Interviewer: The target is a bacterial HEAT repeat-containing protein.

Its sequence is: METAAIHEHVLRFQSPSSLEHEDVWQKLKPLGALVVPHFLEAYPKFRQARARVSLLFYATGFARISEEAFQLGVLGCKDRASLVRYRACGLLAYSLRPDALPTLHDLLTHTDKKTVEDAVAAMDAIRSGNYHYFIDRSHSGKTFWEVNRGDIPR

The starting nanobody is: EVQLVESGGGLVKPGGSLRLSCAASGFALSMNNMAWFRQAPGKEREFVSAIPFPFPTSYVDSVKGRFTISRDNAKNSLYLQMNSLRAEDTAVYYCAAAEPRSSKGSEFDYWGQGTLVTVSS

The two are predicted to dock like this:
Amino acid sequence: METAAIHEHVLRFQSPSSLEHEDVWQKLKPLGALVVPHFLEAYPKFRQARARVSLLFYATGFARISEEAFQLGVLGCKDRASLVRYRACGLLAYSLRPDALPTLHDLLTHTDKKTVEDAVAAMDAIRSGNYHYFIDRSHSGKTFWEVNRGDIPR
Amino acid sequence: EVQLVESGGGLVKPGGSLRLSCAASGFALSMNNMAWFRQAPGKEREFVSAIPFPFPTSYVDSVKGRFTISRDNAKNSLYLQMNSLRAEDTAVYYCAAAEPRSSKGSEFDYWGQGTLVTVSS
């Protein structure tokens, strides 16, 4: 797929339809981490929070192998939309990178209490080396997808 | 309004196969944590399988290798392919969804009404 075609598909994340966002992803998914620089370029141009959410959502799986994905997470933590910040915290949690901790720490003084909670959970996941603690915040080991001991990847 | 509607349950002999479907409306299935649960008569509801954001599918040990969870984004639908069915798989199967920030761990926000699977000679 040519660079111009990748760009045109990425712009389709601006659609109000989440089903169209999935269709876009199915076309971009085979490119792997090569899409992430295009997501990073598009992020400041997207006016709609739902479009920025999709960029972070689909980039999260690359957070351990792509610097651009990590940078997108750092950028998303500063977003004006609460759900974008949530997805960004999740991306940084999945990265398990300690150099995300300063960015997450800055969120601890945010006026939105949900954002503070998300940042705390992401920091806990990173410090514990277990991204599942972003979801299983009480460390119960009994989240809806982690019912067996061997199913919890780190 | 969010709705989850299961279908595909029925009567099947041991060793047989069924495919369950869950049609979602009111939200994009791909953006939420999706799971299948089941409840046999007189037992607690138990986890079967999930597609968690953004990571690999998971399964309860008793169904690994026999059941496959999947989704079709064009139809906004979740599926459970059940092969090599056993009598102990007899249960009502539920589709469930958790919103972003379902912070209480094991809570799912939305549940379907269920579809009955009976595995009997």
């Amino acid at each position: 797929m040519e660079t111009a075609a990748i760009h045109e598909h990425v712009l389709r994340f601006q659609s109000p339809s989440s089903l169209e966002h999935e269709d876009v992803w199915q076309k971009l998914k085979p490119l792997g981490a090569l899409v992430v620089p295009h997501f990073l370029e598009a992020y400041p141009k997207f006016r709609q929070a739902r479009a920025r959410v999709s960029l972070l959502f689909y980039a999260t799986g690359f957070a351990r192998i792509s610097e651009e994905a990590f940078q997108l997470g750092v950028l998303g933590c500063k977003d004006r939309a609460s759900l974008v910040r949530y997805r960004a915290c999740g991306l940084l949690a999945y990265s398990l990178r300690p150099d995300a901790l300063p960015t997450l720490h800055d969120l601890l003084t945010h006026t939105d209490k949900k954002t503070v909670e998300d940042a705390v959970a992401a920091m806990d996941a990173i410090r514990s080396g277990n991204y599942h603690y972003f979801i299983d915040r009480s460390h119960s080991g009994k989240t809806f997808w982690e019912v067996n001991r061997g199913d919890i990847p780190r | 309004e969010v709705q989850l509607v299961e279908s595909g349950g029925g009567l099947v002999k041991p060793g047989g196969s069924l495919r369950l479907s869950c049609a979602a409306s009111g939200f994009a299935l791909s953006m939420n944590n999706m799971a299948w649960f089941r409840q046999a008569p007189g037992k607690e509801r138990e986890f079967v399988s999930a597609i968690p954001f953004p990571f690999p599918t998971s399964y309860v040990d008793s169904v690994k290798g026999r059941f496959t969870i999947s989704r079709d984004n064009a139809k906004n639908s979740l599926y459970l392919q059940m092969n090599s069915l056993r009598a102990e798989d007899t249960a009502v199967y539920y589709c469930a969804a958790a919103e972003p920030r379902s912070s209480k761990g094991s809570e799912f926000d939305y549940w379907g009404q269920g579809t009955l699977v009976t595995v009997s000679s």

Every structure and binding effect we discuss is a computational prediction, not a measurement.

For the first trial, numbering each chain sequentially, how would you characterise the impact of the binder mutations A28P/R101S on the bound state?

Designer: It is predicted to be destabilised. Proline restricts the backbone in CDR1, and serine removes a long, positive side chain from CDR3. Neither design has a reliable placement on the target, so contacts cannot explain the decline. The starting design remains our template, the best so far, on which the next variant is built.

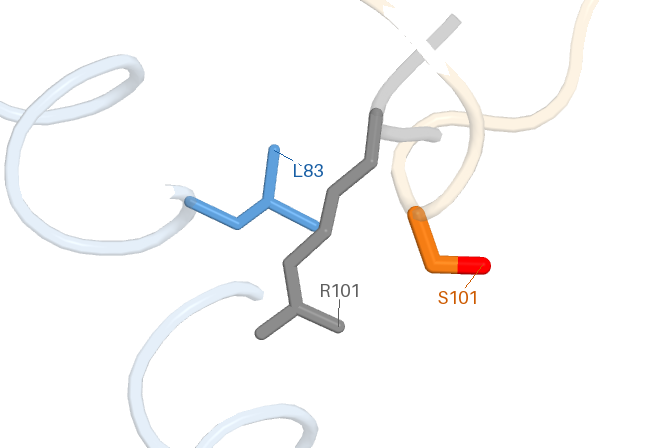
R101S near target L83, with the old binder laid onto the new pose, the old side chain gray, the new one orange and target residues blue. Here and below, any dashes link polar atoms that lie close in one sampled model; the description keeps to bonds found in a majority of the models.

Interviewer: If you tried R101K/F108K in CDR3, what outcome would you anticipate?

Designer: A predicted decline. Lysine keeps the charge at 101 but offers fewer hydrogen bonds than arginine, and at 108 it replaces an aromatic ring with a charge. Both poses are uncertain, so I cannot say which matters. The template stays.

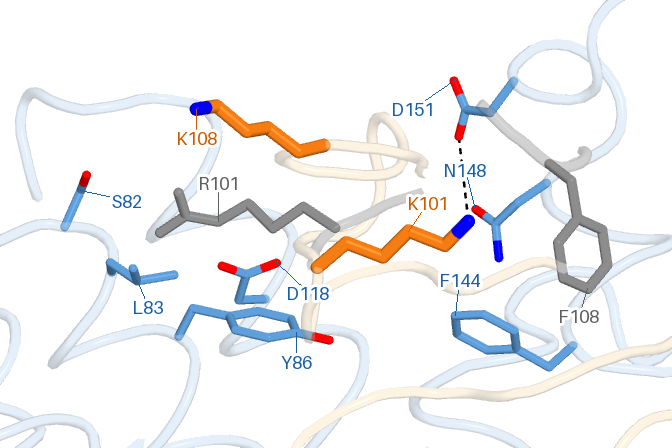
R101K/F108K with target residues including Y86, D118 and F144.

Interviewer: If P100H/S106V were made, would binding suffer?

Designer: Yes, it is expected to suffer. CDR3 loses a rigid proline and trades a small hydroxyl for a branched, nonpolar side chain. That may alter the loop's shape, but there is no dependable pose to check against. Neither mutation is kept.

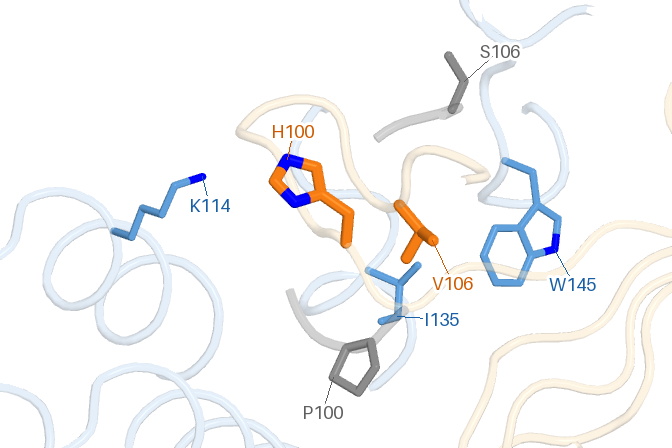
P100H/S106V with target K114, I135 and W145, the old binder laid onto the new pose.

Interviewer: Is R101D on its own harmful or helpful?

Designer: Harmful, the prediction says. Aspartate shortens this CDR3 side chain and reverses its charge. That suggests arginine's reach or charge is useful, although the unsettled pose identifies no partner for it. We keep arginine.

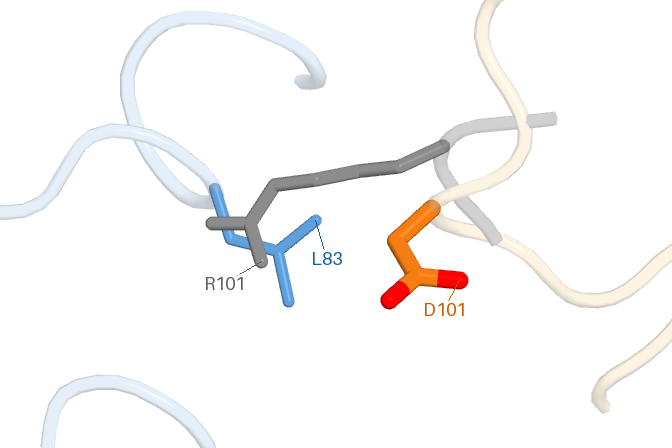
R101D near target L83, the old binder laid onto the new pose.

Interviewer: What does R101G/G105P do to the bound state?

Designer: It destabilises the modelled complex. CDR3 becomes more flexible at 101, where the side chain disappears, and stiffer at 105. With no trustworthy contacts before or after, the cause stays open, and the template is unchanged.

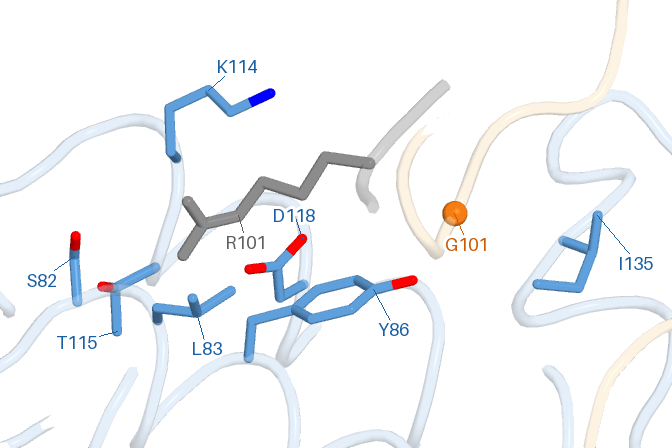
R101G with target residues including S82, Y86, K114 and D118.

Interviewer: What would you anticipate from F53T in CDR2?

Designer: An improvement in predicted binding. The binder now takes a defined pose, with its T53 resting against target F57. A plausible reading is that phenylalanine is too bulky there, while threonine lets the loop settle. F53T joins the template.

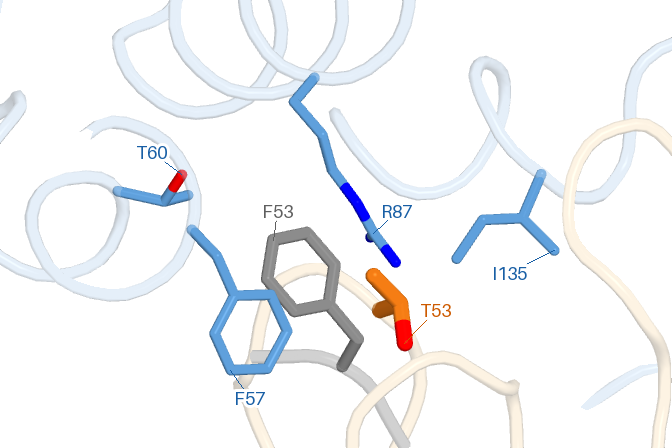
F53T with target F57, T60, R87 and I135.

Interviewer: Would binding suffer with P54F/F108W?

Designer: Yes, predicted binding suffers badly. In the template, P54 in CDR2 lies against target T60, and F108 in CDR3 against target F144. With both enlarged, the binder has no reliable pose. Crowding or the loss of proline's rigidity could be responsible, but the mutations cannot be judged separately. Both are dropped.

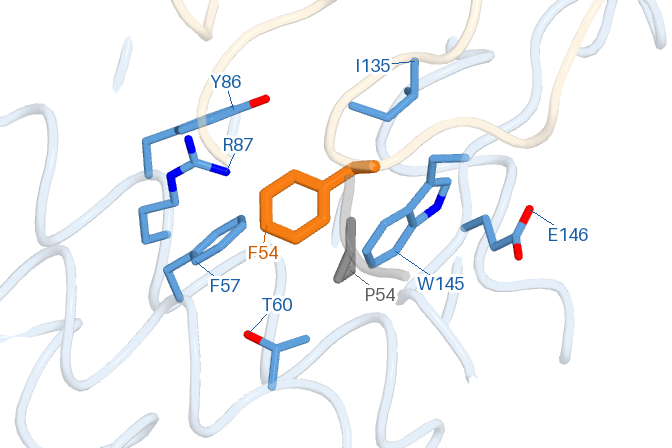
P54F with target residues including F57, T60, Y86 and R87.

Interviewer: Is F55T/R101H harmful or helpful?

Designer: Very harmful, by the prediction, and the pose becomes uncertain. F55 in CDR2 has no consistent contact in this template. Binder R101, however, hydrogen-bonds to the backbone and side chain of target S82, lies against Y86 and K114, and forms a salt bridge with D118. Histidine is shorter and mostly neutral, so it is unlikely to do all that, though F55T may contribute too. The template stands.

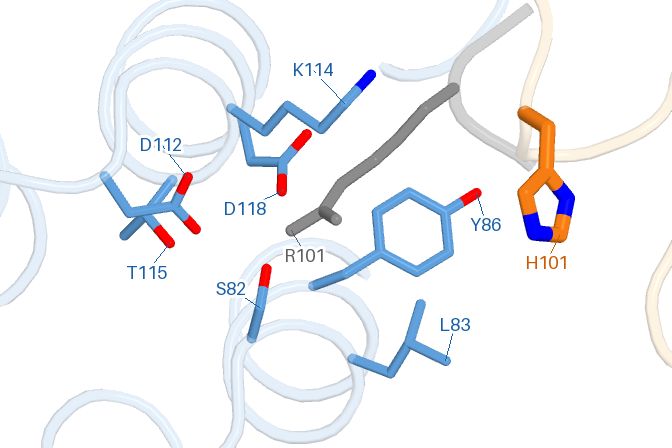
R101H with target residues including S82, Y86, K114 and D118, the variant laid onto the earlier design's pose.

Interviewer: How does S102A affect the bound state?

Designer: It is computed to be less stable, and the binder's placement is no longer clear. S102 in CDR3 has no regular partner on the target, so contacts do not explain this. Its hydroxyl might support the loop's own shape. Serine stays.

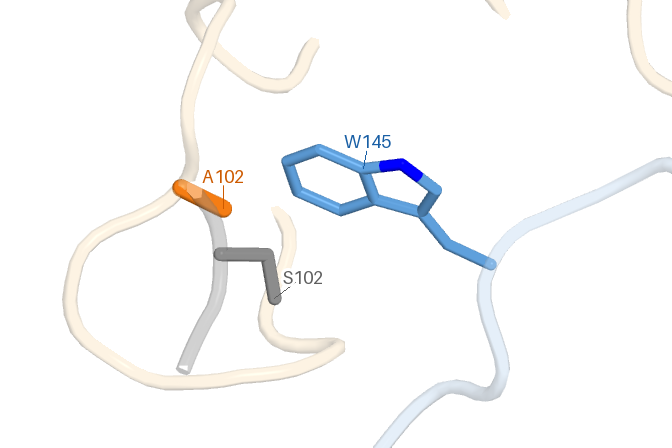
S102A with target W145.

Interviewer: What outcome would you expect from N33M/F108P?

Designer: A large predicted improvement. In CDR1, N33 touches target F144, whereas M33 reaches I135, F144 and W145. A flexible, nonpolar side chain plausibly suits that hydrophobic patch better than an amide. In CDR3, proline at 108 still meets target F144.

Elsewhere, binder M31, F37 and F47 gain contacts with target V53, F144 and E146 respectively, while binder F47 leaves target V147 and binder A50 leaves F144. Methionine is the tempting explanation, but the credit belongs to the pair. Both enter the template.

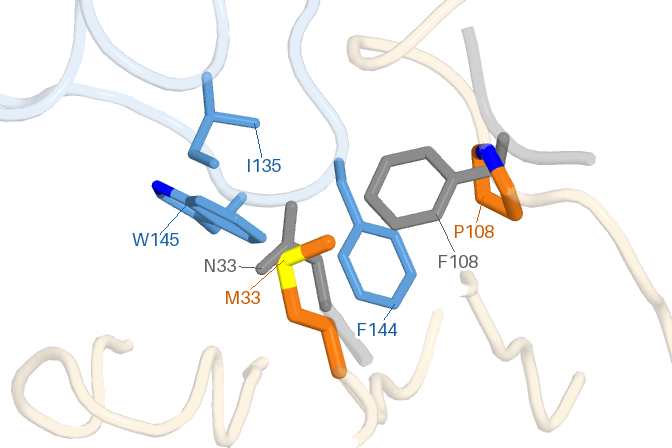
N33M/F108P with target I135, F144 and W145.

Interviewer: If S102A/G105P were made, would binding suffer?

Designer: Yes, modelled binding weakens. Position 102 has no lasting contact either way, and the new P105 only grazes target F144. Meanwhile, neighbouring binder S106 loses its backbone-to-backbone hydrogen bond with F144. Proline may bend CDR3 out of register, but S102A is unfavourable alone on the earlier template, so either could contribute. Neither is carried forward.

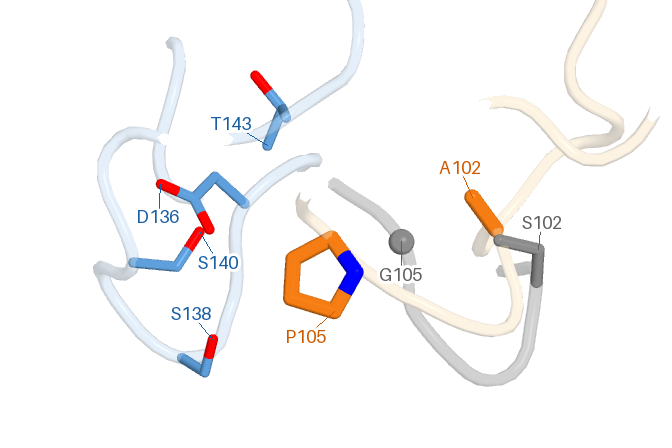
S102A/G105P with target D136, S138, S140 and T143, the old binder laid onto the new pose.

Interviewer: Is T53G/P108F harmful or helpful?

Designer: Helpful, according to the prediction. G53 only brushes target F57, where threonine sits against it, and the restored F108 keeps the contact with target F144. Binder A50 and P52 now meet F144 too, and binder M31 moves from target V53 to Y58. In exchange, binder A50 leaves target W145 and binder A98 leaves F144.

Glycine may free CDR2 to fit better, or the ring at 108 may suit its aromatic partner. This trial cannot separate the two, and both go into the template.

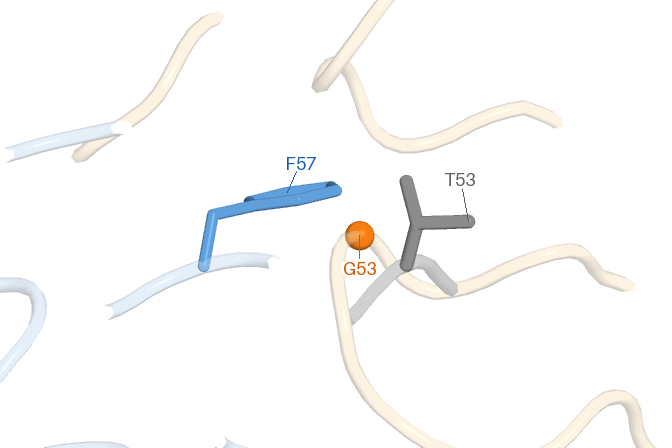
T53G with target F57.

Interviewer: How would you characterise the impact of A50V/P56M in CDR2?

Designer: The predicted bound state is strongly destabilised. Binder A50 touches target F144, but valine finds no stable contact. Binder P56 rests on target Y94 and Y131, while methionine meets Y131 and H132.

The pose shifts, so that binder M33, P52 and P54 lose target I135, F144 and T60 respectively. New hydrogen bonds from binder A28 and S30 to target S18 and E22 apparently do not compensate. I infer that this stretch has little room for larger side chains. We keep the template.

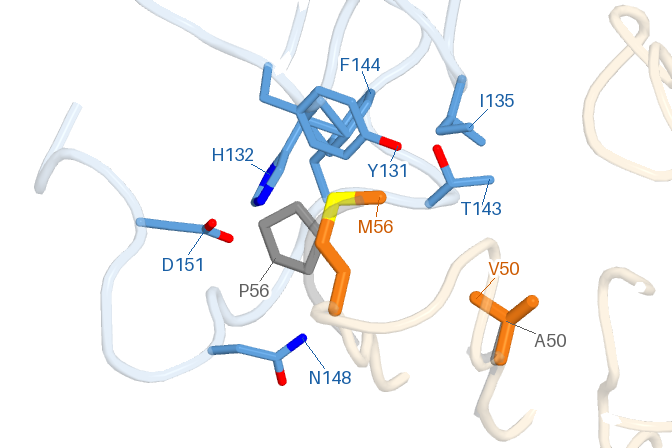
A50V/P56M with target residues including Y131, H132 and F144, the old binder laid onto the new pose.

Interviewer: What would you anticipate from F55S/Y59L, also in CDR2?

Designer: A steep decline in computed binding. In the current template, F55 nestles among target T60, G90, Y94, Y131, F134 and I135. Small, polar serine holds none of that largely hydrophobic pocket. Binder Y59 makes a backbone hydrogen bond to target N148, whereas leucine merely skims V147.

The binder shifts, and its M33, F47 and A50 all come off target F144. Emptying the pocket is a likely cause, though Y59L may share the blame. Both are discarded.

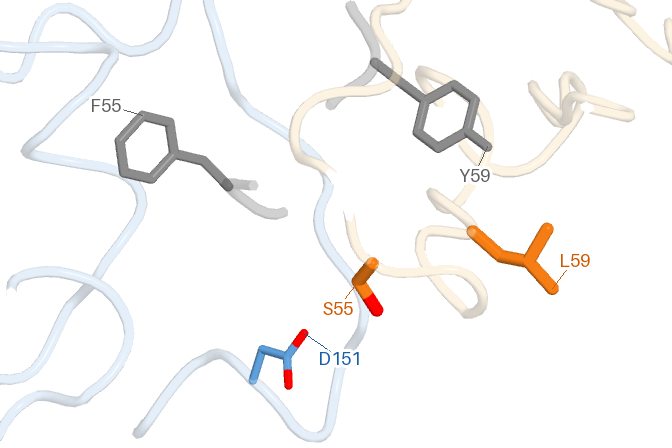
F55S/Y59L with target D151, the old binder laid onto the new pose.

Interviewer: Would binding suffer with R101N alone?

Designer: Yes, it is predicted to suffer severely, and no dependable pose remains. The template's CDR3 arginine hydrogen-bonds to target S82, lies along Y86 and K114, and pairs with D118. Asparagine can form hydrogen bonds, but it is short and uncharged. As a single mutation, this is good evidence that arginine itself matters, so it stays.

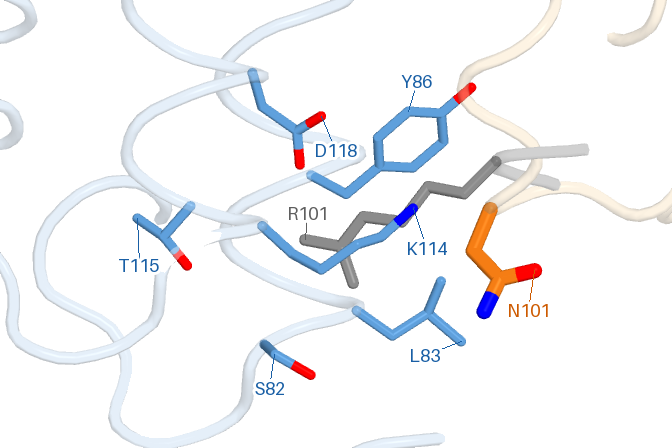
R101N with target residues including S82, Y86, K114 and D118.

Interviewer: Is P56F/R101S harmful or helpful?

Designer: Very harmful, as modelled, and the binder adopts a different pose. In CDR2, F56 keeps proline's partners, target Y94 and Y131, and adds W145, V147 and a backbone hydrogen bond to N148. In CDR3, S101 gives up the network around target S82 and D118 and lies against R50 instead. Extra contacts at one position need not mean a better design, and here they seem not to replace arginine's. The template is retained.

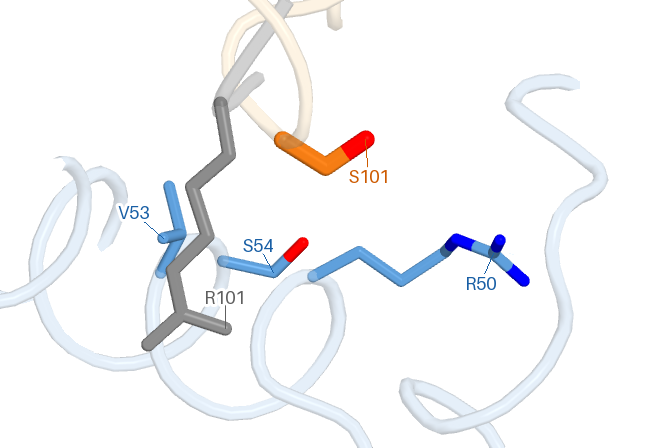
R101S with target R50, V53 and S54, the old binder laid onto the new pose.

Interviewer: Which design is best overall?

Designer: The one carrying N33M/F53G relative to the start, with phenylalanine back at 108. Its predicted binding is far better than the starting design's, although confidence in its interface is only moderate.

Its sequence is: EVQLVESGGGLVKPGGSLRLSCAASGFALSMNMMAWFRQAPGKEREFVSAIPGPFPTSYVDSVKGRFTISRDNAKNSLYLQMNSLRAEDTAVYYCAAAEPRSSKGSEFDYWGQGTLVTVSS

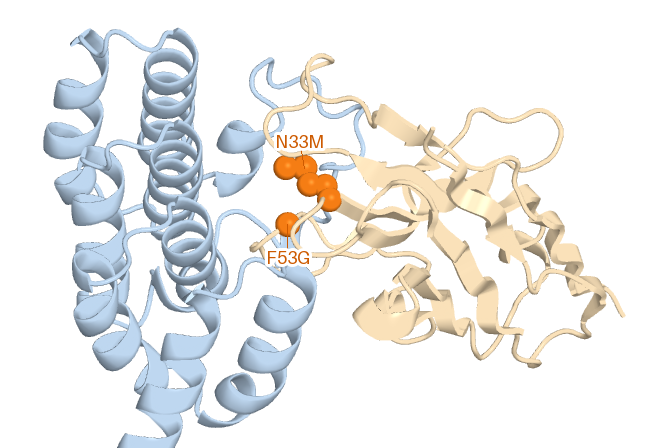
The whole final complex, with the target pale blue, the binder pale orange and the changed residues, N33M/F53G, as orange spheres.

Interviewer: What does this target want from a binder?

Designer: The predictions favour arginine at binder position 101, long and positive enough to engage target S82, Y86 and D118. They favour a large hydrophobic ring at 55, in the pocket lined by target Y94, Y131, F134 and I135, with prolines at 54 and 56 on either side. They also favour nonpolar cover for target F144, supplied by binder M33, F47, A50, P52 and F108, and a small residue at 53 beside target F57. Polar contacts complete the modelled interface, from binder Y59 and D61 to target N148, binder K64 to target D151, and binder N73 to target E22.

They disfavour replacing binder R101, shrinking F55, adding bulk at 50, 54 or 56, and putting proline at 105. Even S102, with no steady contact, fares better than alanine. Only positions 53, 101 and 102 are tested by single mutations, so the other preferences are inferences from paired changes and modelled contacts.